Mutating a minibinder against a Chloroflexota VOC family protein

The binder covered a patch of β-strands on the target, a VOC family protein from Chloroflexota, together with a short alanine-rich helix and nearby loops. It was a 66-residue minibinder with three helices, the third of which made most of the contacts.

Target sequence: MANPVVYFEIGGRGADGLREFYSELFGWNISEAEAASAAGSPYWFVQGEEGGIPGGIIKTDENMPPNYVMFYVQSDDLQATLDKVVSLGGTAVVPPSDIPGGMGQIAVFMDPEKNVIGLHKWNEKG

Starting binder sequence: SLEERIEKFRERLRKAAEVLKRQGDPNYKDVLDFAENYEFTEDNFPPYNHLASVLIAFGEWRRSRQ

Modelled complex:
């Protein structure tokens, strides 16, 4: 089976303005992720509509790309996927990084055209 | 430096844990354990400084789906 896209992320210096923009343009339901924001980068969840995917909007600062759009692809083995990315001419950027609480992992790679793409893994039910 | 970036990352996780604790979310303990006890190295510490917010956001998202 093909690996699905499960989450998107939009980053920008004016992320609060982006929240208003997308809410007005597309009617997205957007709410602040308070704990994530407290970790230093203000963050908003975009609730997925039926037939769509959920996502996030994050405020960037001088230590990040000033703006970006990316998506996360589900994979059951992030390291194996990153190894395959490299074999296909891509670049691993962020190794599998644990989500606190044992709920899964994320990773990040660049494809051969240097587009930044995320990976996500759900942990099995504990 | 890497060490300074790691300490900033830990501080960010501690702030997120404070919010979770105020909300009554028991997962604040897991976030604190991660902040204090996870071994961060150059090989496992990504270059994106916003990673703390992203990891906490994914944790919040995952819990909301349970």

All structures and outcomes were computed rather than measured, with each effect reflecting a model's assessment of the interface. Every variant was built on the best design so far, called the template, and compared with it. Residues belong to the binder unless marked as the target's.

The first variant combined F34S and A57M. Phe34, in the second helix, had rested on the target's Asp98 and Pro100, and Ala57, in the third, on the target's Tyr43 and Phe45. The calculation strongly disfavored the pair and gave no reliable binding arrangement. Serine may have left a gap where a ring had been, or methionine may have been too long to fit against the aromatic surface.

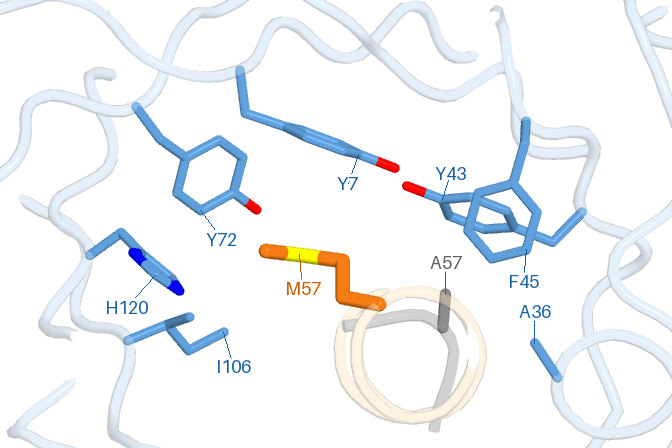
A57M overlaid on the earlier pose near target Tyr43 and Phe45, with the old side chain gray, the new one orange and target residues blue. Throughout, dashed lines are the polar contacts of just the one model drawn; the text goes by what most predictions agree on, which may be fewer bonds.

Next came R12K, L55I, A57E and E60T. Arg12, in the first helix, had touched target Ala39, and Leu55 had lain against target Ser97, Ile99 and Ile106. Ala57 and Glu60 had both met target Phe45. This set was heavily disfavored, and the binder could not be placed with confidence. A carboxylate pressed against aromatic rings was one plausible cost, since burying a charge strips it of water.

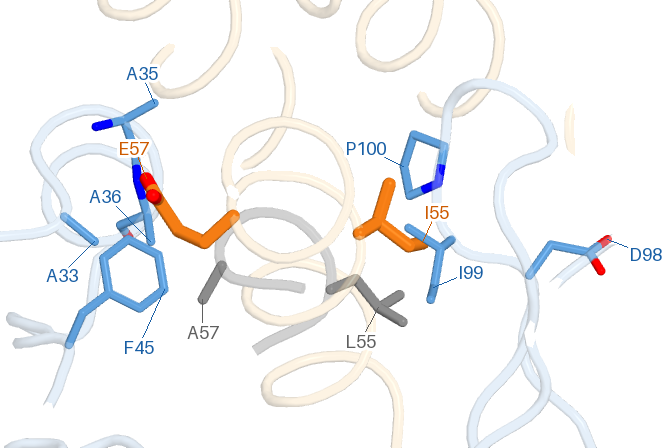
A57E and L55I overlaid on the earlier pose, with target Ala36, Phe45 and Ile99.

H50L, S53V, L55I and W61K all fell in the third helix. His50 had contacted target Ile58 and Met64, and Ser53 had hydrogen-bonded to the backbone of target Ala36 and Ser41. Leu55 had sat by target Ile99 and Ile106, while Trp61 had spanned target Tyr7, Phe45, Pro54 and Trp122. The variant fared far worse in the calculation, with no dependable pose. Valine could not have supplied the serine's hydrogen bonds, though any of the four changes might have contributed.

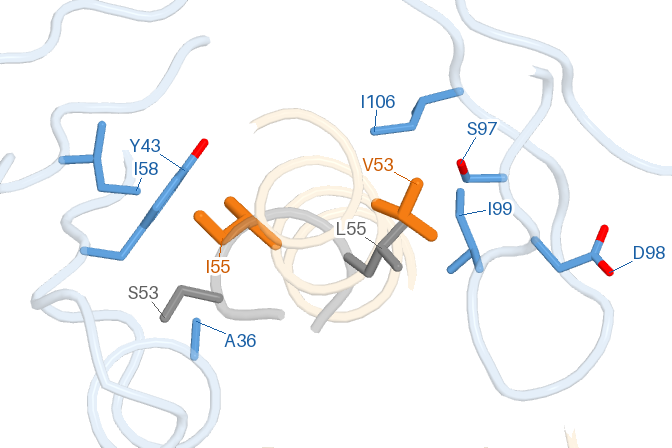
S53V and L55I overlaid on the earlier pose, with target Ala36, Tyr43, Ile99 and Ile106.

Another variant carried L55I, A57E, F58Y and E60I. Phe58 had occupied a pocket formed by the target's Tyr7, Tyr72, Ile99, Ile106 and His120. Leu55 had shared the two isoleucines, and Ala57 and Glu60 had flanked target Phe45. The calculation disfavored it by a wide margin and settled on no convincing complex. L55I had now appeared in three such variants, always with other mutations, so its own effect remained unknown.

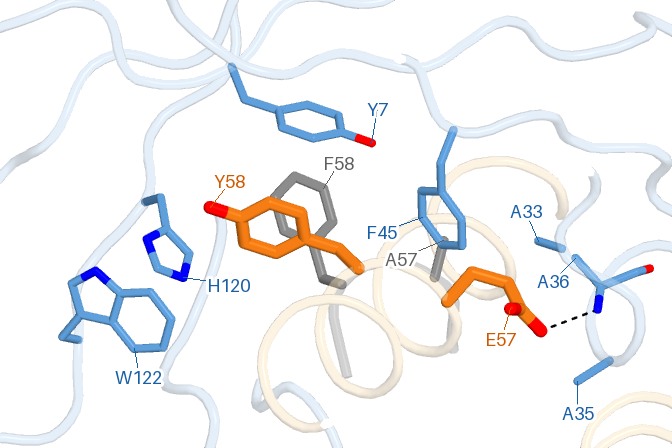
F58Y and A57E with target Tyr7, Phe45, His120 and Trp122.

E60Q and W61L altered neighbors near the end of the third helix, where Glu60 had leaned on target Phe45 and Trp61 had reached target Tyr7, Phe45, Pro54 and Trp122. The calculation favored this pair. Gln60 stayed on target Phe45, and Leu61 retained only target Tyr7 and Phe45. Arg63 moved from target Met103 to Trp122, which Arg62 released. A neutral amide and a smaller nonpolar side chain may have sat more comfortably on the rings, although their contributions could not be separated. Both mutations entered the template.

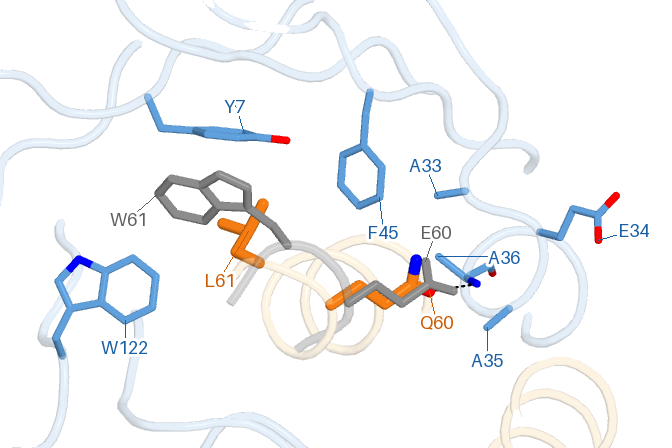
W61L and E60Q with target Tyr7, Phe45 and Trp122.

In this template, Leu13 touched target Pro100 and Ala57 still faced target Tyr43 and Phe45. Mutating them together, as L13Q and A57R, was strongly disfavored and left the binding mode unresolved. Both changes put polar groups at nonpolar contacts, and arginine probably needed far more room than the alanine's methyl group.

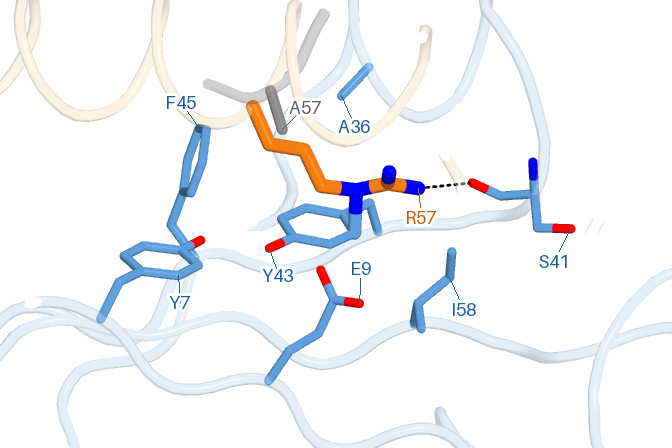
A57R with target Tyr7, Tyr43 and Phe45.

Y48K was then paired with A57F. Tyr48, early in the third helix, had by now been hydrogen-bonded to the backbone of target Asp98 and in contact with target Pro100, while Ala57 had kept its two aromatic neighbors. The calculation again came out far against the variant, without a trustworthy pose. Acidic, basic, aliphatic and aromatic replacements for Ala57 had all met this result. None was tested alone, but the pattern suggested that size was the obstacle.

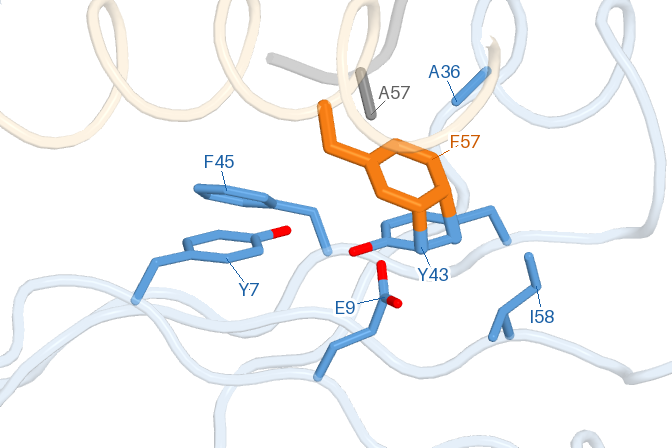
A57F with target Tyr7, Tyr43 and Phe45.

L13R, A16V, D30N and F58L touched all three helices. Leu13 had met target Pro100, Ala16 target Ala35, and Asp30 target Gly101, while Phe58 had filled its pocket beside target Tyr7 and Tyr72. The combination was sharply disfavored, and its position on the target was uncertain. Leucine may have underfilled the pocket, or the larger residues in the first helix may have disturbed the fit.

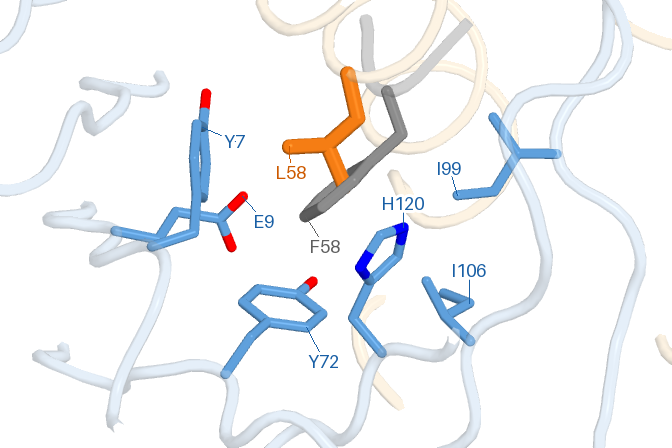
F58L with target Tyr7, Tyr72, Ile99, Ile106 and His120.

The following variant made A52V and R63H. Ala52 had only grazed target Ala39, and Arg63 had lain on target Trp122. The calculation disfavored it strongly. Val52 brushed target Ala39 and Ile99, and His63 had no stable partner. Meanwhile Arg62 took over target Trp122 and Ser53 gained contact with target Ala36. These modest shifts did not explain so large a drop.

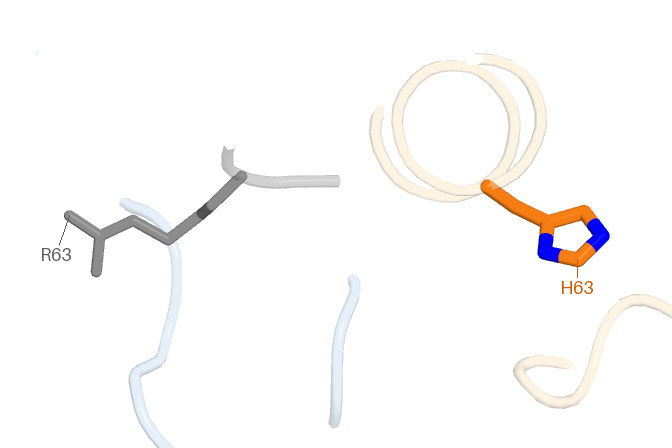
R63H with the old binder overlaid on the new pose and no target residue near enough to draw.

Y38Q, Q60E, L61E and R63K were tried together. Tyr38, in the loop before the third helix, had hydrogen-bonded to target Asp98. Gln60 had touched target Phe45, Leu61 target Tyr7 and Phe45, and Arg63 target Trp122. The set was disfavored. Gln38 and Lys63 made no lasting contact, though Arg62 picked up target Trp122. Glu60 added a hydrogen bond to the backbone of target Ala36, and Glu61 extended to target Pro54. Those gains may have been outweighed by two charges beside aromatic rings and the lost link to target Asp98.

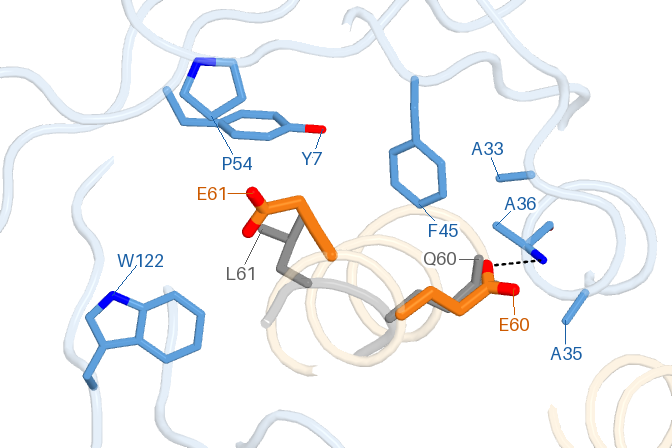
Q60E and L61E with target Tyr7, Ala36, Phe45 and Pro54.

S53V and F58Y were next combined as a pair. Ser53 had formed hydrogen bonds with the backbone of target Ala36, Gly40 and Ser41, and Phe58 had been seated in its pocket. The calculation was heavily against them. Val53 lay against target Ala36, Gly40, Tyr43 and Ile58 without hydrogen bonding. Tyr58 kept target Tyr7 and His120 but lost Tyr72, Ile99 and Ile106. A hydroxyl had apparently been removed where the backbone needed one and added where the pocket could not accommodate it.

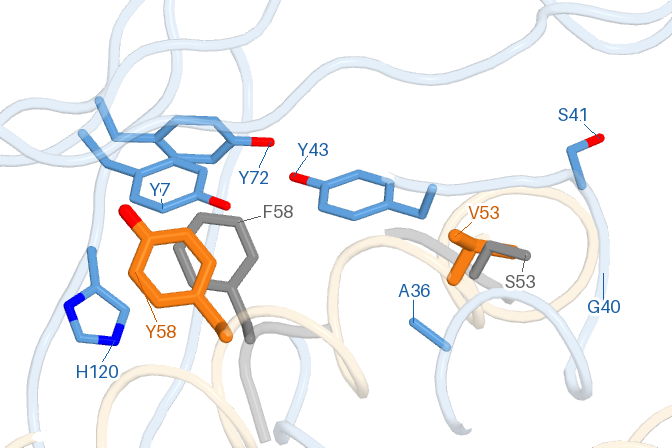
S53V and F58Y with target Tyr7, Ala36, Gly40, Ser41 and His120.

F9L, N49I, S53G and R63H followed. Phe9 and Asn49 had made only glancing contact with target Pro100 and Asn63, respectively. Ser53 had held the target's backbone, and Arg63 had rested on target Trp122. This variant was greatly disfavored and yielded no credible complex. Glycine was a reasonable suspect, because it lacks the hydroxyl and tends to destabilize helices.

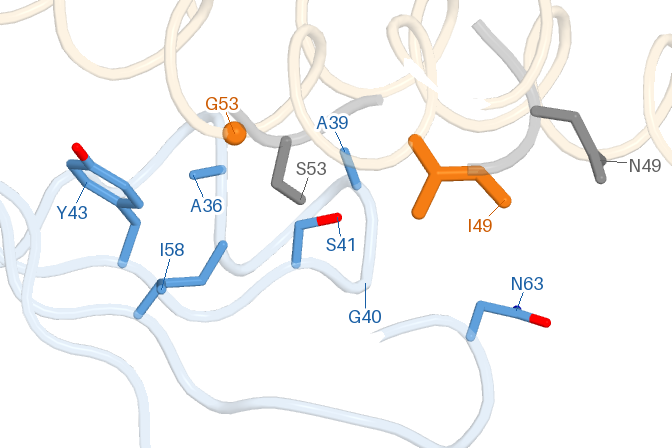
S53G and N49I with target Ala36, Gly40, Ser41 and Asn63.

Another set comprised N27F, Y38K, H50R and V54T. Asn27, in the second helix, had hydrogen-bonded to the backbone of target Gly101, and Tyr38 to target Asp98. His50 had skimmed target Met64, and Val54 had sat loosely among target Glu9, Tyr43, Ile58, Tyr72 and Ile106. The calculation favored the set.

Phe27 settled on target Pro100 and Met103, and Lys38 formed a salt bridge with target Asp98. Thr54 hydrogen-bonded to target Glu9 while touching target Ile106, whereas Arg50 remained peripheral. Elsewhere Ala16, Tyr48 and Leu51 gained contacts with target Ala39, Ser97 and Ile106, respectively, and Arg63 left target Trp122. Threonine has nearly the shape of valine, so it plausibly gave the target's carboxylate a partner without adding bulk. The new ring and the charge pair also suited their surroundings, and no one change could be credited. All four were carried into the template.

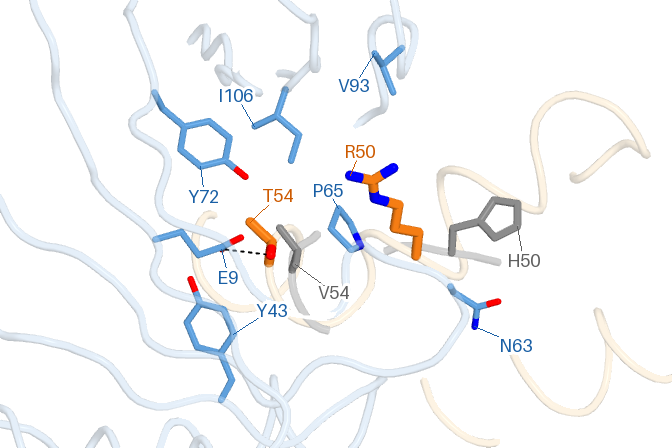
V54T and H50R with target Glu9, Asn63, Pro65 and Ile106.

R12H and I56L both faced the target's short helix. Arg12 had touched target Ala39 and hydrogen-bonded to its backbone, and Ile56 had covered target Ala35, Ala36 and Ala39. The pair was disfavored by the calculation. His12 kept the contact without the hydrogen bond, Leu56 lost target Ala35, and Thr54 came away from target Ile106. Arginine's reach and isoleucine's shape probably matched this row of alanines better.

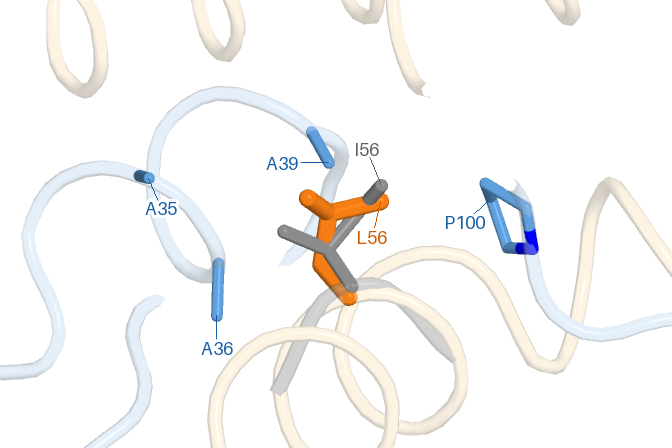
I56L with target Ala35, Ala36 and Ala39.

The same positions, Arg12 on target Ala39 and Ile56 across the three alanines, were then mutated as R12M and I56V. Here the calculation disfavored the change by a large margin. Met12 touched target Ala39 and Gly40 but offered no hydrogen bond. Val56 still reached all three alanines, and Thr54 again lost target Ile106. The missing hydrogen bond may have mattered, but the contacts did not show why this pair fell further than the previous one.

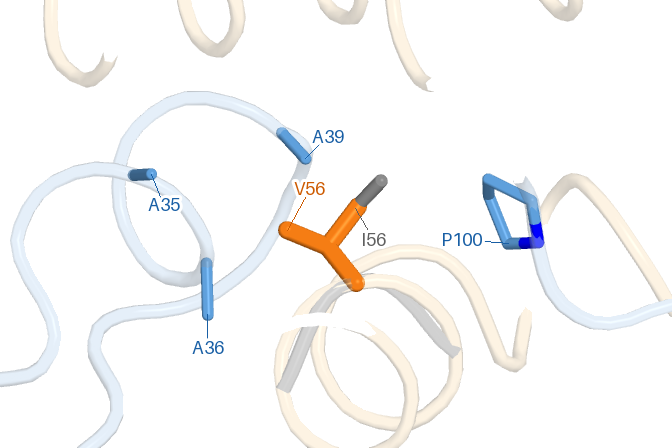
I56V with target Ala35, Ala36, Ala39 and Pro100.

I56V appeared again with A16T, R22S and K38R. Ala16 had touched target Ala35 and Ala39, beside Ile56, while Arg22 and Lys38 had formed salt bridges with target Glu34 and Asp98, respectively. The calculation preferred the template. Thr16 hydrogen-bonded to the backbone of both alanines and Arg38 preserved its salt bridge, but Ser22 lost contact with the target. Val56 gave up target Ala39, and Thr54 gave up target Ile106. The new hydrogen bonds seemingly did not repay the lost charge pair and looser packing.

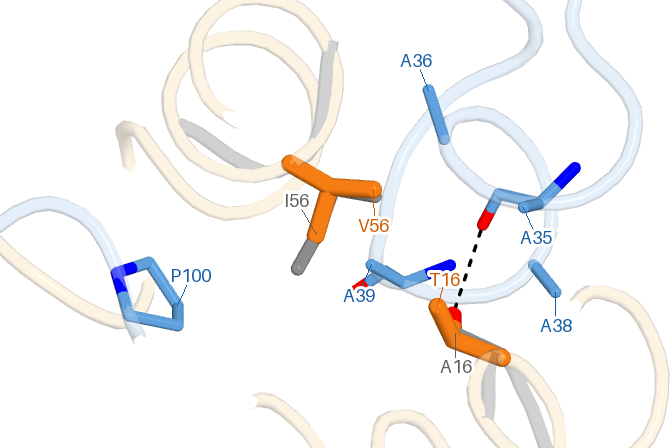
I56V and A16T with target Ala35, Ala36 and Ala39.

Y48E and F58I replaced two rings in the third helix. Tyr48 had lain along target Ser97 and Asp98, bonding to the latter's backbone, and Phe58 had by now added target Trp122 to its pocket neighbors. The result was strongly disfavored. Glu48 found no steady partner, perhaps being repelled by target Asp98, and Ile58 retained only target Tyr7. Arg50 gained a salt bridge with target Glu9 and a hydrogen bond to target Tyr68, but several contacts elsewhere disappeared. The binder seemed to have shifted once its pocket was left largely empty.

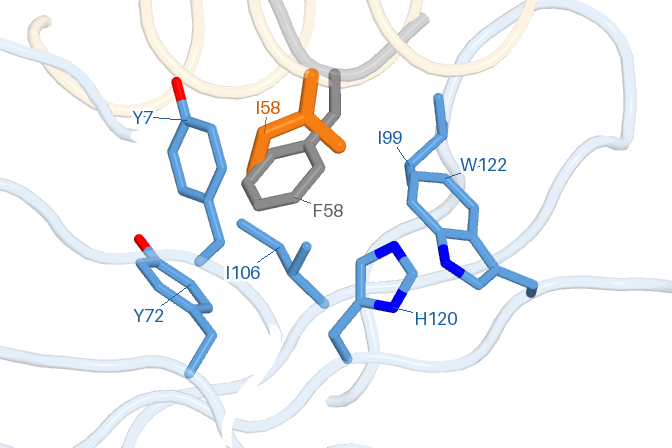
F58I with target Tyr7, Tyr72, Ile99, Ile106, His120 and Trp122.

In the variant with F34I and S53G, the original Phe34 had rested on target Pro100. Ser53 had bonded to the backbone of target Ala36 and Ser41 and touched target Tyr43. The calculation put this pair far below the template. Ile34 stayed on target Pro100, but Gly53 scarcely reached target Ala36 and Tyr43, and Lys38 lost its salt bridge. Val31 and Leu61 picked up target Pro100 and Pro54, respectively. As with valine at position 53, the missing hydroxyl was a likely cost.

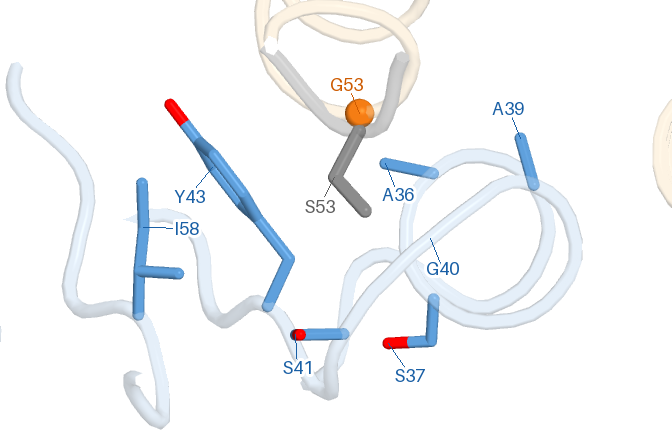
S53G with target Ala36, Ser41 and Tyr43.

F9M, R12K, Y48F and L55K made up a further variant. Phe9 had brushed target Ala39, and Arg12 had bonded to that residue's backbone. Tyr48 had bonded to the backbone of target Asp98, and Leu55 had lain on target Ile99 and Ile106. The set was disfavored. Met9 stayed marginal, Lys12 lost the hydrogen bond, and Phe48 moved to target Pro100. Lys55 hydrogen-bonded to target Ser97 and touched target Asp98 and Ile99, but left Ile106. Ala16 and Pro47 also lost target Ala39 and Val94, respectively. One new polar contact probably could not offset two lost backbone bonds and the thinner nonpolar packing.

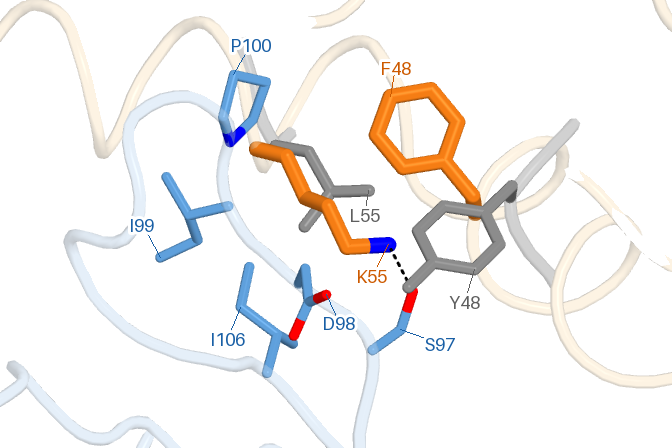
L55K and Y48F with target Ser97, Asp98, Ile99, Pro100 and Ile106.

The best design overall carried E60Q and W61L together with N27F, Y38K, H50R and V54T. The calculation favored it greatly over the starting binder, and its interface was predicted with confidence.

Final binder sequence: SLEERIEKFRERLRKAAEVLKRQGDPFYKDVLDFAENKEFTEDNFPPYNRLASTLIAFGQLRRSRQ

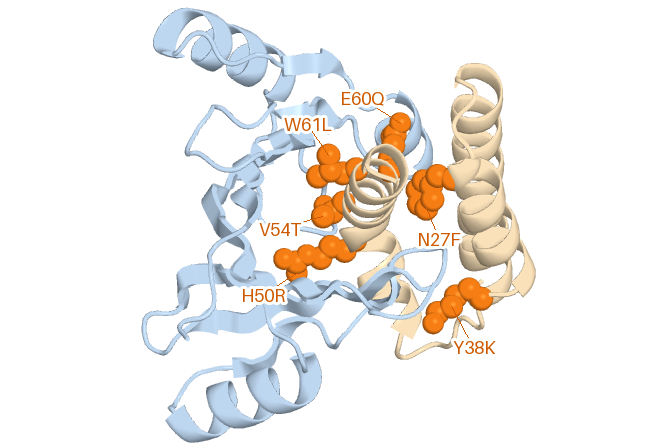
The whole final complex, with the target pale blue, the binder pale orange and side chains that differ from the start shown as orange spheres.

Taken together, and allowing that no mutation was tested alone, the predictions favored an interface centered on the third helix. It had phenylalanine at position 58 in the target's aromatic and aliphatic pocket, a small alanine at 57 against target Tyr43 and Phe45, and leucine at 55 on target Ile99 and Ile106. Hydroxyls were favored where they had partners: Ser53 and Tyr48 with the target's backbone, and Thr54 with target Glu9. Beside target Phe45 and Tyr7, the preferred pair was neutral Gln60 and Leu61.

Around that center, the predictions favored Ile56 and Arg12 along the target's alanine-rich helix, aromatic rings at 27 and 34 on target Pro100, and positive charges at 22 and 38 opposite target Glu34 and Asp98. They argued against enlarging Ala57, replacing Phe58 with tyrosine or an aliphatic residue, removing the hydroxyl of Ser53, shortening Arg12, or placing acidic side chains against the target's aromatic rings or next to its Asp98.